User: The target is glucose PTS transporter subunit EIIB: MTSSVWTAPGSDVKGQSEPSGAHGSAGWSQAHSQRGHAMSKAEKIIAGLGGAGNIVEVEACITRLRTEVKDASLVNEGALKAAGAHGVLAAGTAVQVIVGPEADTLAEDIEDLL

The starting nanobody, numbered sequentially along its chain, is: DVQLVESGGGLVQAGGSLRLSCAASGFTLDNSYEYWGRQAPGKGREWVSGILGPGGSIAYASSVKGRFTISRDNAKNTLYLQMNNLKPEDTALYYCARVDLDFDDSDEKLYWGQGTQVTVSS

In silico complex, binder last:
Amino acid sequence: MTSSVWTAPGSDVKGQSEPSGAHGSAGWSQAHSQRGHAMSKAEKIIAGLGGAGNIVEVEACITRLRTEVKDASLVNEGALKAAGAHGVLAAGTAVQVIVGPEADTLAEDIEDLL
Amino acid sequence: DVQLVESGGGLVQAGGSLRLSCAASGFTLDNSYEYWGRQAPGKGREWVSGILGPGGSIAYASSVKGRFTISRDNAKNTLYLQMNNLKPEDTALYYCARVDLDFDDSDEKLYWGQGTQVTVSS
């Protein structure tokens, strides 16, 4: 069985996180776009992978994000775990981020931001 | 040929505890992700907790964190879920799942058990 989606009710779905520490300071706010935007799980994972410019490919597989990156030294496992990753496995530039059964939805969110 | 068999479910009063077991038969590889999911009546499936291979990371759904503890006995090839301070909303069919992680992967393998029922009465 190739599972594409395992989505439980109440799981984080693109942009639905409730981060209490989101950029709430009005004094820092830029006058342009992106106002009131809390970083999503997808955005945090992209940052943990070294930024959008470091990501070659992202593919969902059951409970994991299978990724290829340009520079493995830019991958921050601690940041990925803080972003909600259940674990990280890397072999060179092939990086798997375990995210649980929401992997398909999260991969779509990531692809939308690249 | 991995088979997963859950046990330890039952009827328990709110505030009580249960320990679920998931016995695996067959060969188990170190590069795996194992987890407990549940399905409450009339609802979709919900991920509860997962553990990444020996020495790996553990994660919990926010609804169970602090009450449930996942663990694994590698010698017995058995995954456990200790459930404390049970609530009526924890009532569900609990199942374990195992995903083989393969870096070269065209070979996706997800294994599921049939589940064990947990019913929490108020």

Model: Every structure and binding verdict here comes from computed predictions of the interface, not from measurement.

User: Does K109W impair binding to the target?

Model: Yes, predicted binding is impaired. K109, in the binder's CDR3, only grazes target I62, and the tryptophan mutant has no reliable pose. So faint a contact doesn't explain the loss.

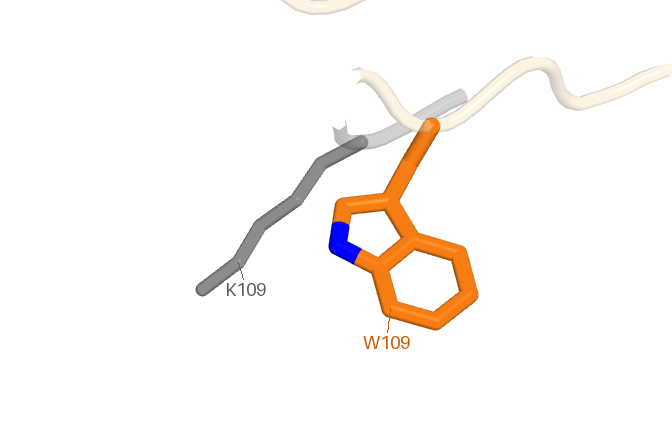
K109W, with the old side chain gray and the new one orange; target residues, blue in close-ups, are too distant to appear. Only one of the repeated predictions is pictured each time, with dashes for its possible hydrogen bonds; the discussion ignores those that don't recur across predictions.

User: Would Y33G/Y35R be a step backward?

Model: Yes, modelled binding worsens sharply. In CDR1, Y33 lies against target T63, H86 and I98 and hydrogen-bonds to H86, while binder Y35 brushes target W6 and T63. The mutant cannot be placed with confidence. Removing the Y33 ring probably leaves a gap, though the arginine may also hurt.

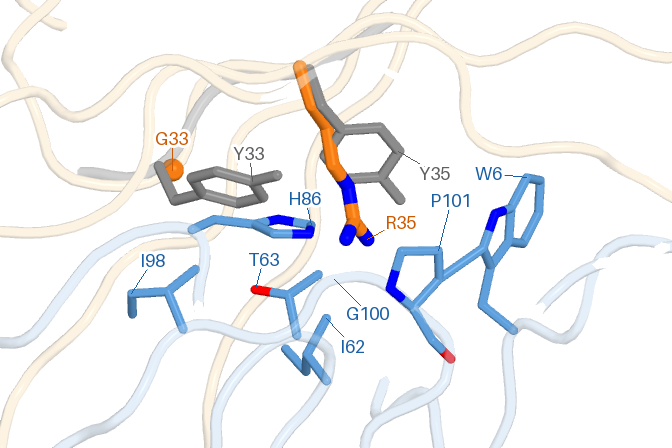
Y33G/Y35R laid onto the parent pose, with target residues including T63, H86 and I98.

User: Is Y33E harmful or helpful to the complex?

Model: Harmful, by prediction. No dependable pose emerges, but this single substitution points to the tyrosine's value. A charged glutamate is probably a poor replacement for an aromatic ring against target H86 and hydrophobic I98.

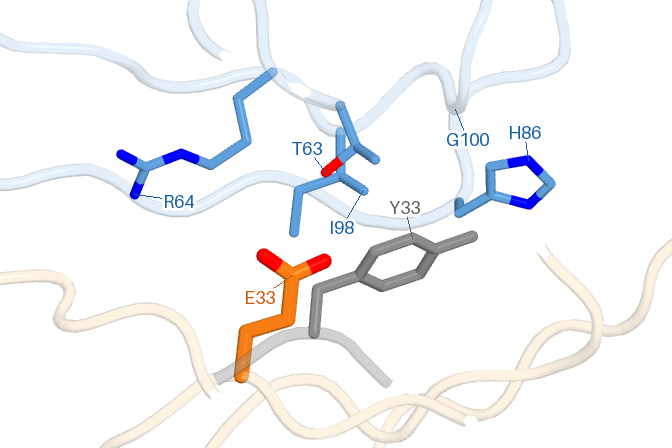
Y33E with target T63, R64, H86, I98 and G100.

User: With Y33R/E108R, would the binder hold on more firmly?

Model: No, it is expected to hold far less firmly. Besides the Y33 ring, it replaces CDR3's E108, which rests against target C61 and I62. The new pose is uncertain, and the two arginines' effects can't be separated.

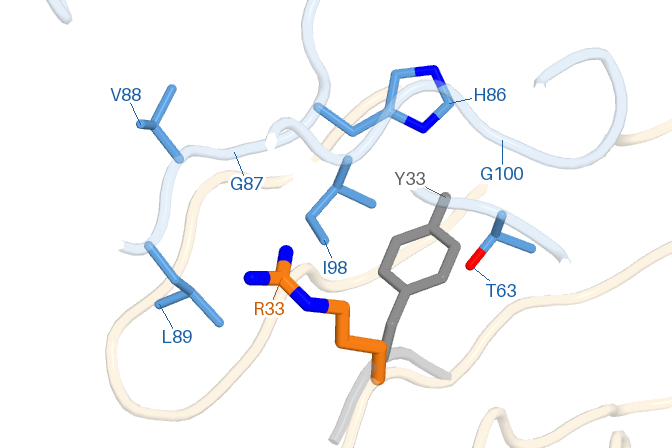
Y33R laid onto the parent pose, with target residues including T63, H86 and I98.

User: Does F103M impair binding?

Model: No, predicted binding is left intact, and the parent sequence stays. In CDR3, F103 lies against target L89, A91 and Q96, whereas methionine only skims Q96. New hydrogen bonds may compensate, from the binder's D105 backbone to target R64 and from binder E108 to the target's I62 backbone.

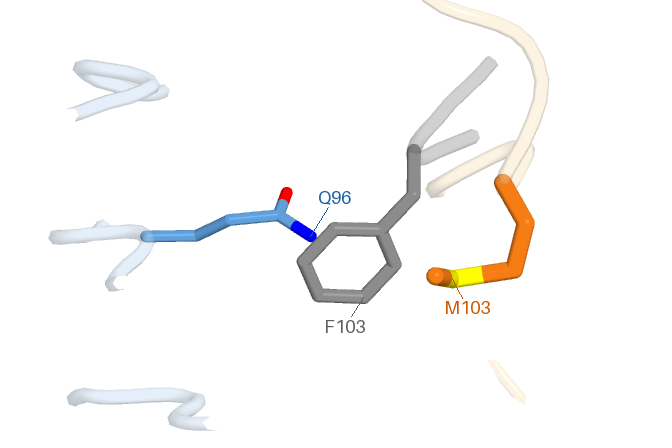
F103M beside target Q96, with the old binder laid onto the new pose.

User: Would Y35L/F103Y set the binder back?

Model: Yes, computed binding is far worse. Binder Y35 has only light contacts, while F103 occupies a largely nonpolar patch around target L89 and A91. An added hydroxyl might fit poorly there, or Y35 might support the binder's own structure. Without a trustworthy pose, both remain guesses.

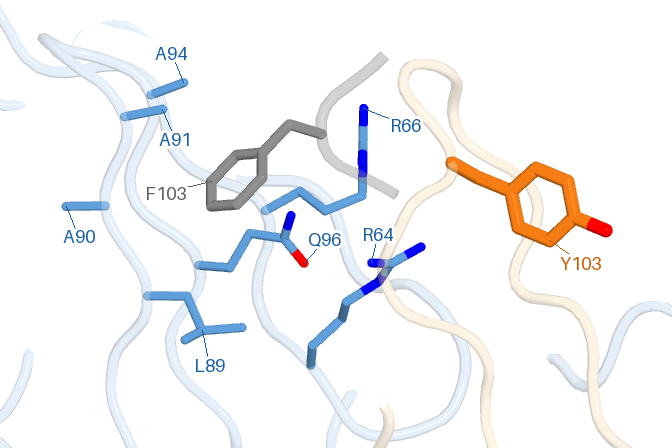
F103Y laid onto the parent pose, with target residues including L89, A91 and Q96.

User: Is D102T/F103L harmful or helpful?

Model: Neither; it is predicted to be roughly neutral and isn't kept. Threonine loses D102's faint contact with target R64, and leucine gives up the phenylalanine's packing and merely grazes R64. The binder shifts, and its framework R45 leaves target W6. The contacts don't explain why this costs so little.

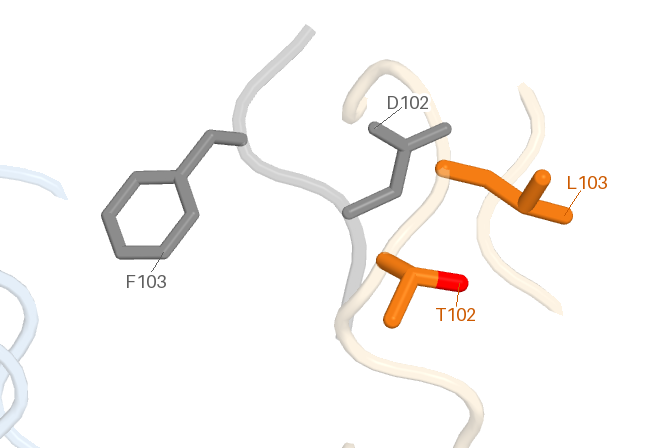
D102T/F103L, with the old binder laid onto the new pose and no target residue near enough to draw.

User: Would Y33R/S57W give a firmer hold?

Model: No, the modelled hold is far weaker. Along with Y33's ring, the binder loses CDR2's S57, which hydrogen-bonds to target K81 and the H86 backbone. No convincing pose results. Bulky tryptophan is unlikely to mimic serine, but either substitution could be responsible.

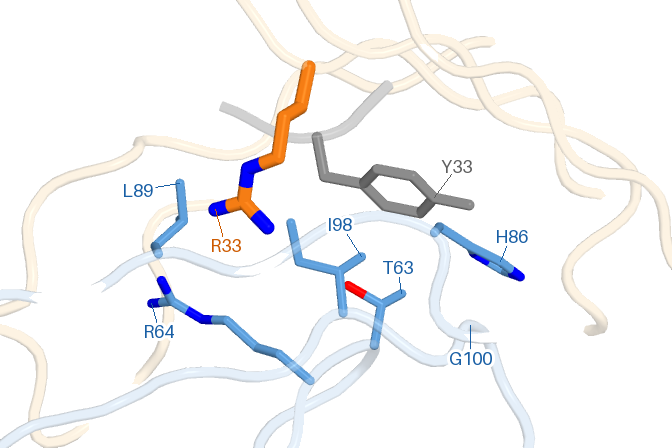
Y33R with target residues including T63, R64, H86 and I98.

User: Does Y35H/V99H impair binding?

Model: Yes, binding is predicted to weaken. Binder Y35 makes little contact, but V99 in CDR3 sits against target I62. Polar histidine may suit that hydrophobic neighbour less well, although the pose is unresolved and neither substitution is isolated.

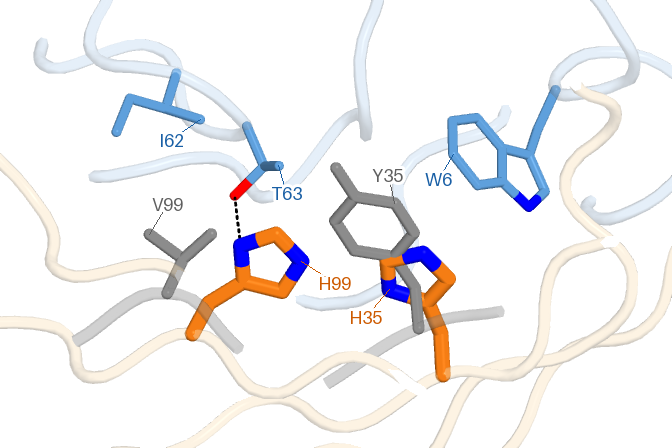
Y35H/V99H with target W6, I62 and T63.

User: Would L52W/D102R be a step backward?

Model: Yes, computed binding worsens. CDR2's L52 fits against target G87 and L89, and binder D102 brushes target R64. Tryptophan could crowd the first site and arginine could be repelled at the second, but there is no reliable pose to check.

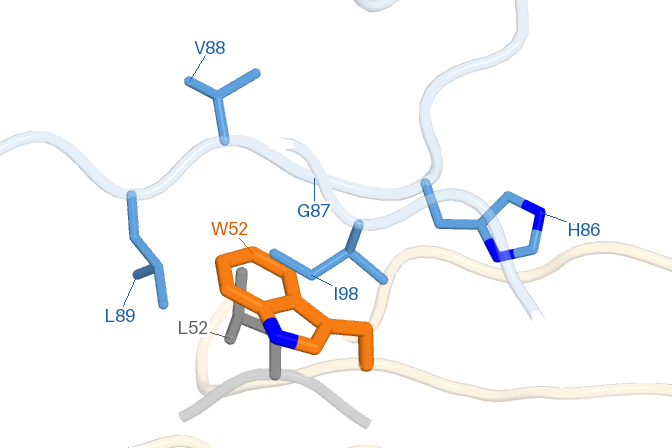
L52W with target H86, G87, V88, L89 and I98.

User: Is I58S/L101F harmful or helpful?

Model: Helpful, by a large predicted margin, and it becomes the parent sequence. In CDR3, L101 lies against target R64 and I98, while F101 meets R64 and L89. In CDR2, serine drops I58's slight contact with target H86. Binder Y33 also reaches target G100, and the backbones of binder F103 and D105 gain hydrogen bonds to target Q96 and R64, respectively. A flat ring plausibly suits both arginine and leucine as neighbours, but the credit belongs to the pair.

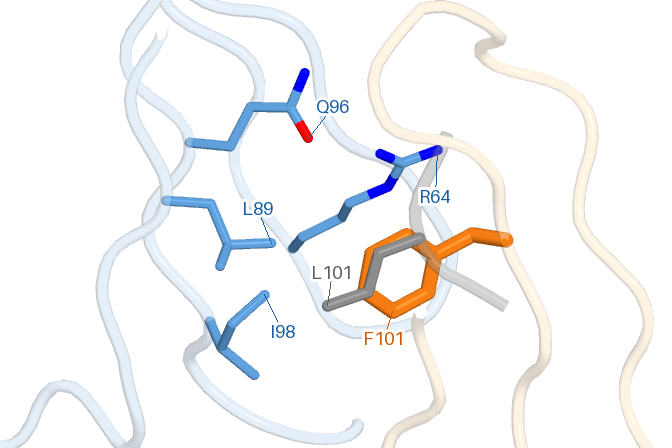
L101F with target R64, L89, Q96 and I98.

User: With G55D added, would the binder hold more firmly?

Model: Yes, more firmly in the prediction, so D55 joins the parent sequence. This CDR2 glycine has no consistent target contact, and aspartate just reaches target V88. Binder P54 gains packing against target L89, while binder S57 loses its bond to the target's H86 backbone. The benefit may come indirectly, from how the loop settles.

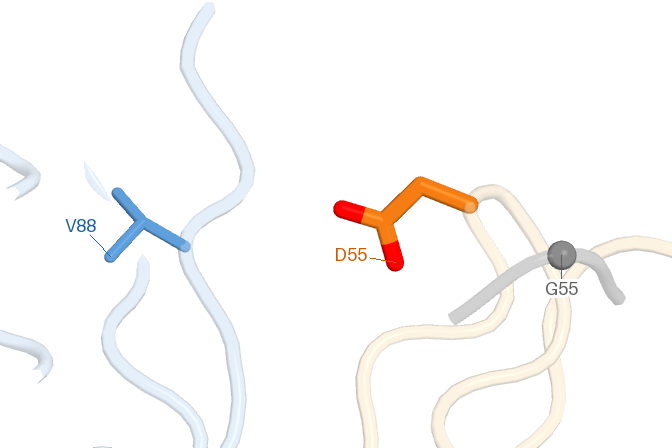
G55D beside target V88.

User: Does S57L impair binding?

Model: Yes, modelled binding suffers. Serine hydrogen-bonds to target K81, whereas leucine's side chain cannot and only grazes target H86. The binder shifts, its L52 and P54 leave target L89, and its D104 backbone loses a hydrogen bond to target R66. The small polar serine seems to help position CDR2.

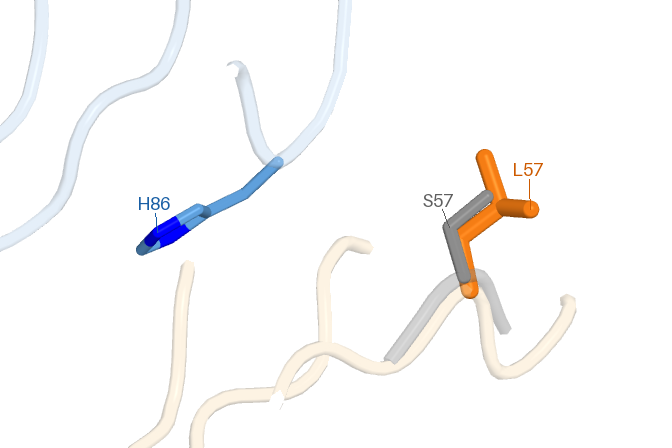
S57L beside target H86, with the old binder laid onto the new pose.

User: Would V99Y/S106D be a step backward?

Model: Yes, a large one by prediction. In CDR3, V99 contacts target I62 and S106 contacts target R66. The mutant's placement is uncertain. Tyrosine may be too large for valine's space, though the aspartate could contribute.

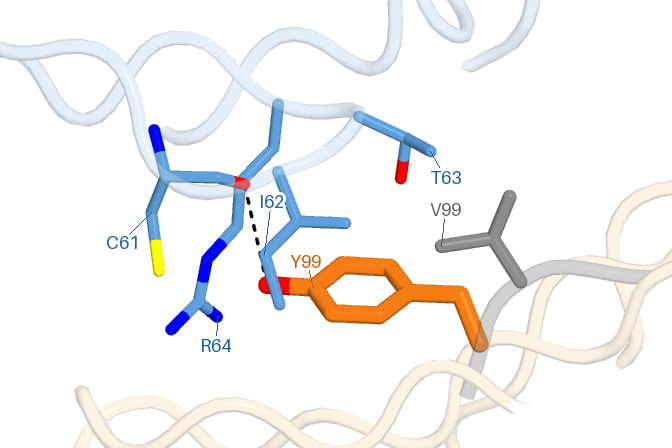
V99Y with target C61, I62, T63 and R64.

User: Is L52A/F103W harmful or helpful?

Model: Very harmful to predicted binding. Binder L52 spans target G87, L89 and I98, but alanine meets only H86. Tryptophan keeps much of F103's packing and its backbone bond to target Q96, while losing target A90 and the bond to R66. As the pose moves, binder P54 and D104 lose target L89 and R66, respectively. Shrinking L52 is a plausible cause, but it isn't isolated.

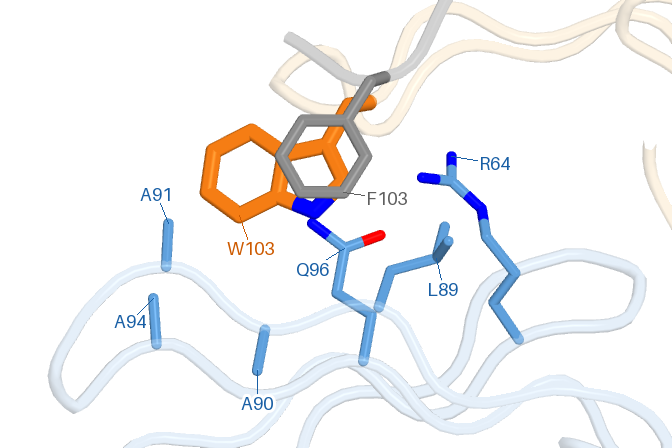
F103W with target residues including L89, A91 and Q96, the old binder laid onto the new pose.

User: Would S58R/E108D give a firmer hold?

Model: Yes, the computed hold is firmer, and both substitutions enter the parent sequence. Binder S58 skims target H86, while R58 has no stable contact. The shorter D108 keeps E108's packing against target C61 and I62 and its salt bridge to R64, but loses the R64 packing and the I62 backbone bond.

The pose adjusts: binder V99, F101 and F103 gain contacts with target T63, I98 and R64, respectively, while binder Y33, F101 and F103 lose those with target G100, L89 and R66. The shorter acid may let CDR3 seat better, though R58 could matter too.

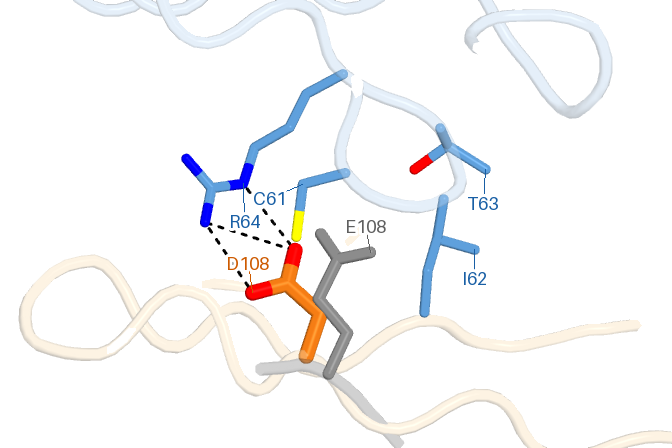
E108D with target C61, I62, T63 and R64.

User: Does S57T/L110T impair binding?

Model: Yes, severely in the prediction. T57 rests against target H86 and, despite its hydroxyl, lacks serine's bond to target K81. In CDR3, L110 sits against target I62, which threonine hardly reaches. The binder moves, its Y33 regaining target G100 while its L52 and P54 leave target L89. Both the polar and the hydrophobic losses may count.

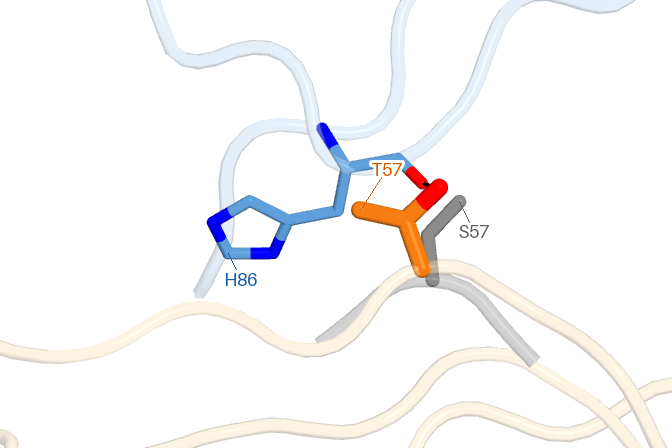
S57T beside target H86, with the old binder laid onto the new pose.

User: Would Y35I/F103Q set the binder back?

Model: Yes, expected binding falls steeply. In this parent sequence, Y35 lies against target P101, and F103 against target R64 and Q96. The mutant yields no credible pose. Since position 103 tolerates methionine and leucine in the starting design, the cause may be glutamine's polarity, the loss of Y35, or both.

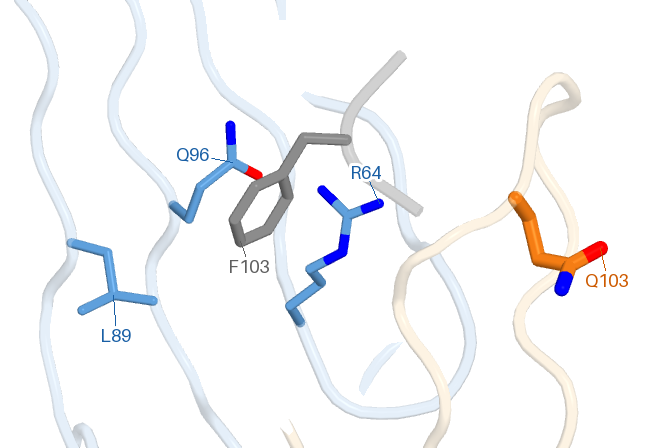
F103Q laid onto the parent pose, with target R64, L89 and Q96.

User: Which design ranks best overall?

Model: The one carrying G55D/I58R/L101F/E108D relative to the start. It is predicted to bind far better, with a confidently modelled interface.

Its sequence is: DVQLVESGGGLVQAGGSLRLSCAASGFTLDNSYEYWGRQAPGKGREWVSGILGPDGSRAYASSVKGRFTISRDNAKNTLYLQMNNLKPEDTALYYCARVDFDFDDSDDKLYWGQGTQVTVSS

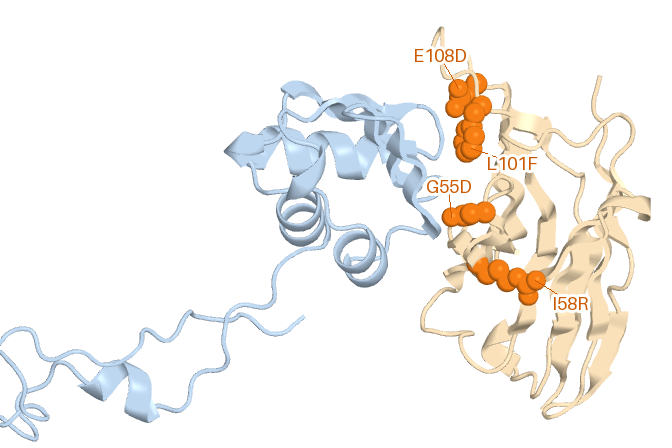
The final complex, target pale blue and binder pale orange, with side chains that differ from the start as orange spheres.

User: What does this target want from a binder?

Model: The predictions favor aromatic and hydrophobic side chains across the target's strands: binder Y33 against target H86 and I98, binder L52 and P54 against target L89, and binder F101 against target R64 and I98. On the target's loops, they favor aliphatic binder residues V99 and L110 around I62, and aromatic binder residues Y35 and W47 beside P101. The favored polar partners are a small serine at binder position 57 for target K81 and an acid at 108 for target R64.

Binder position 103 looks more forgiving, accepting other nonpolar side chains in the starting design. Binder D55 is favored despite ending up near the like charge of target E77, and binder R58 has no clear interface role.

The predictions argue against replacing binder Y33 with a charged residue, S57 with leucine, or K109 with tryptophan. Less certainly, because the evidence comes from paired substitutions, they also discourage replacing binder Y35, resizing L52, or putting larger or more polar side chains where V99 and L110 meet target I62.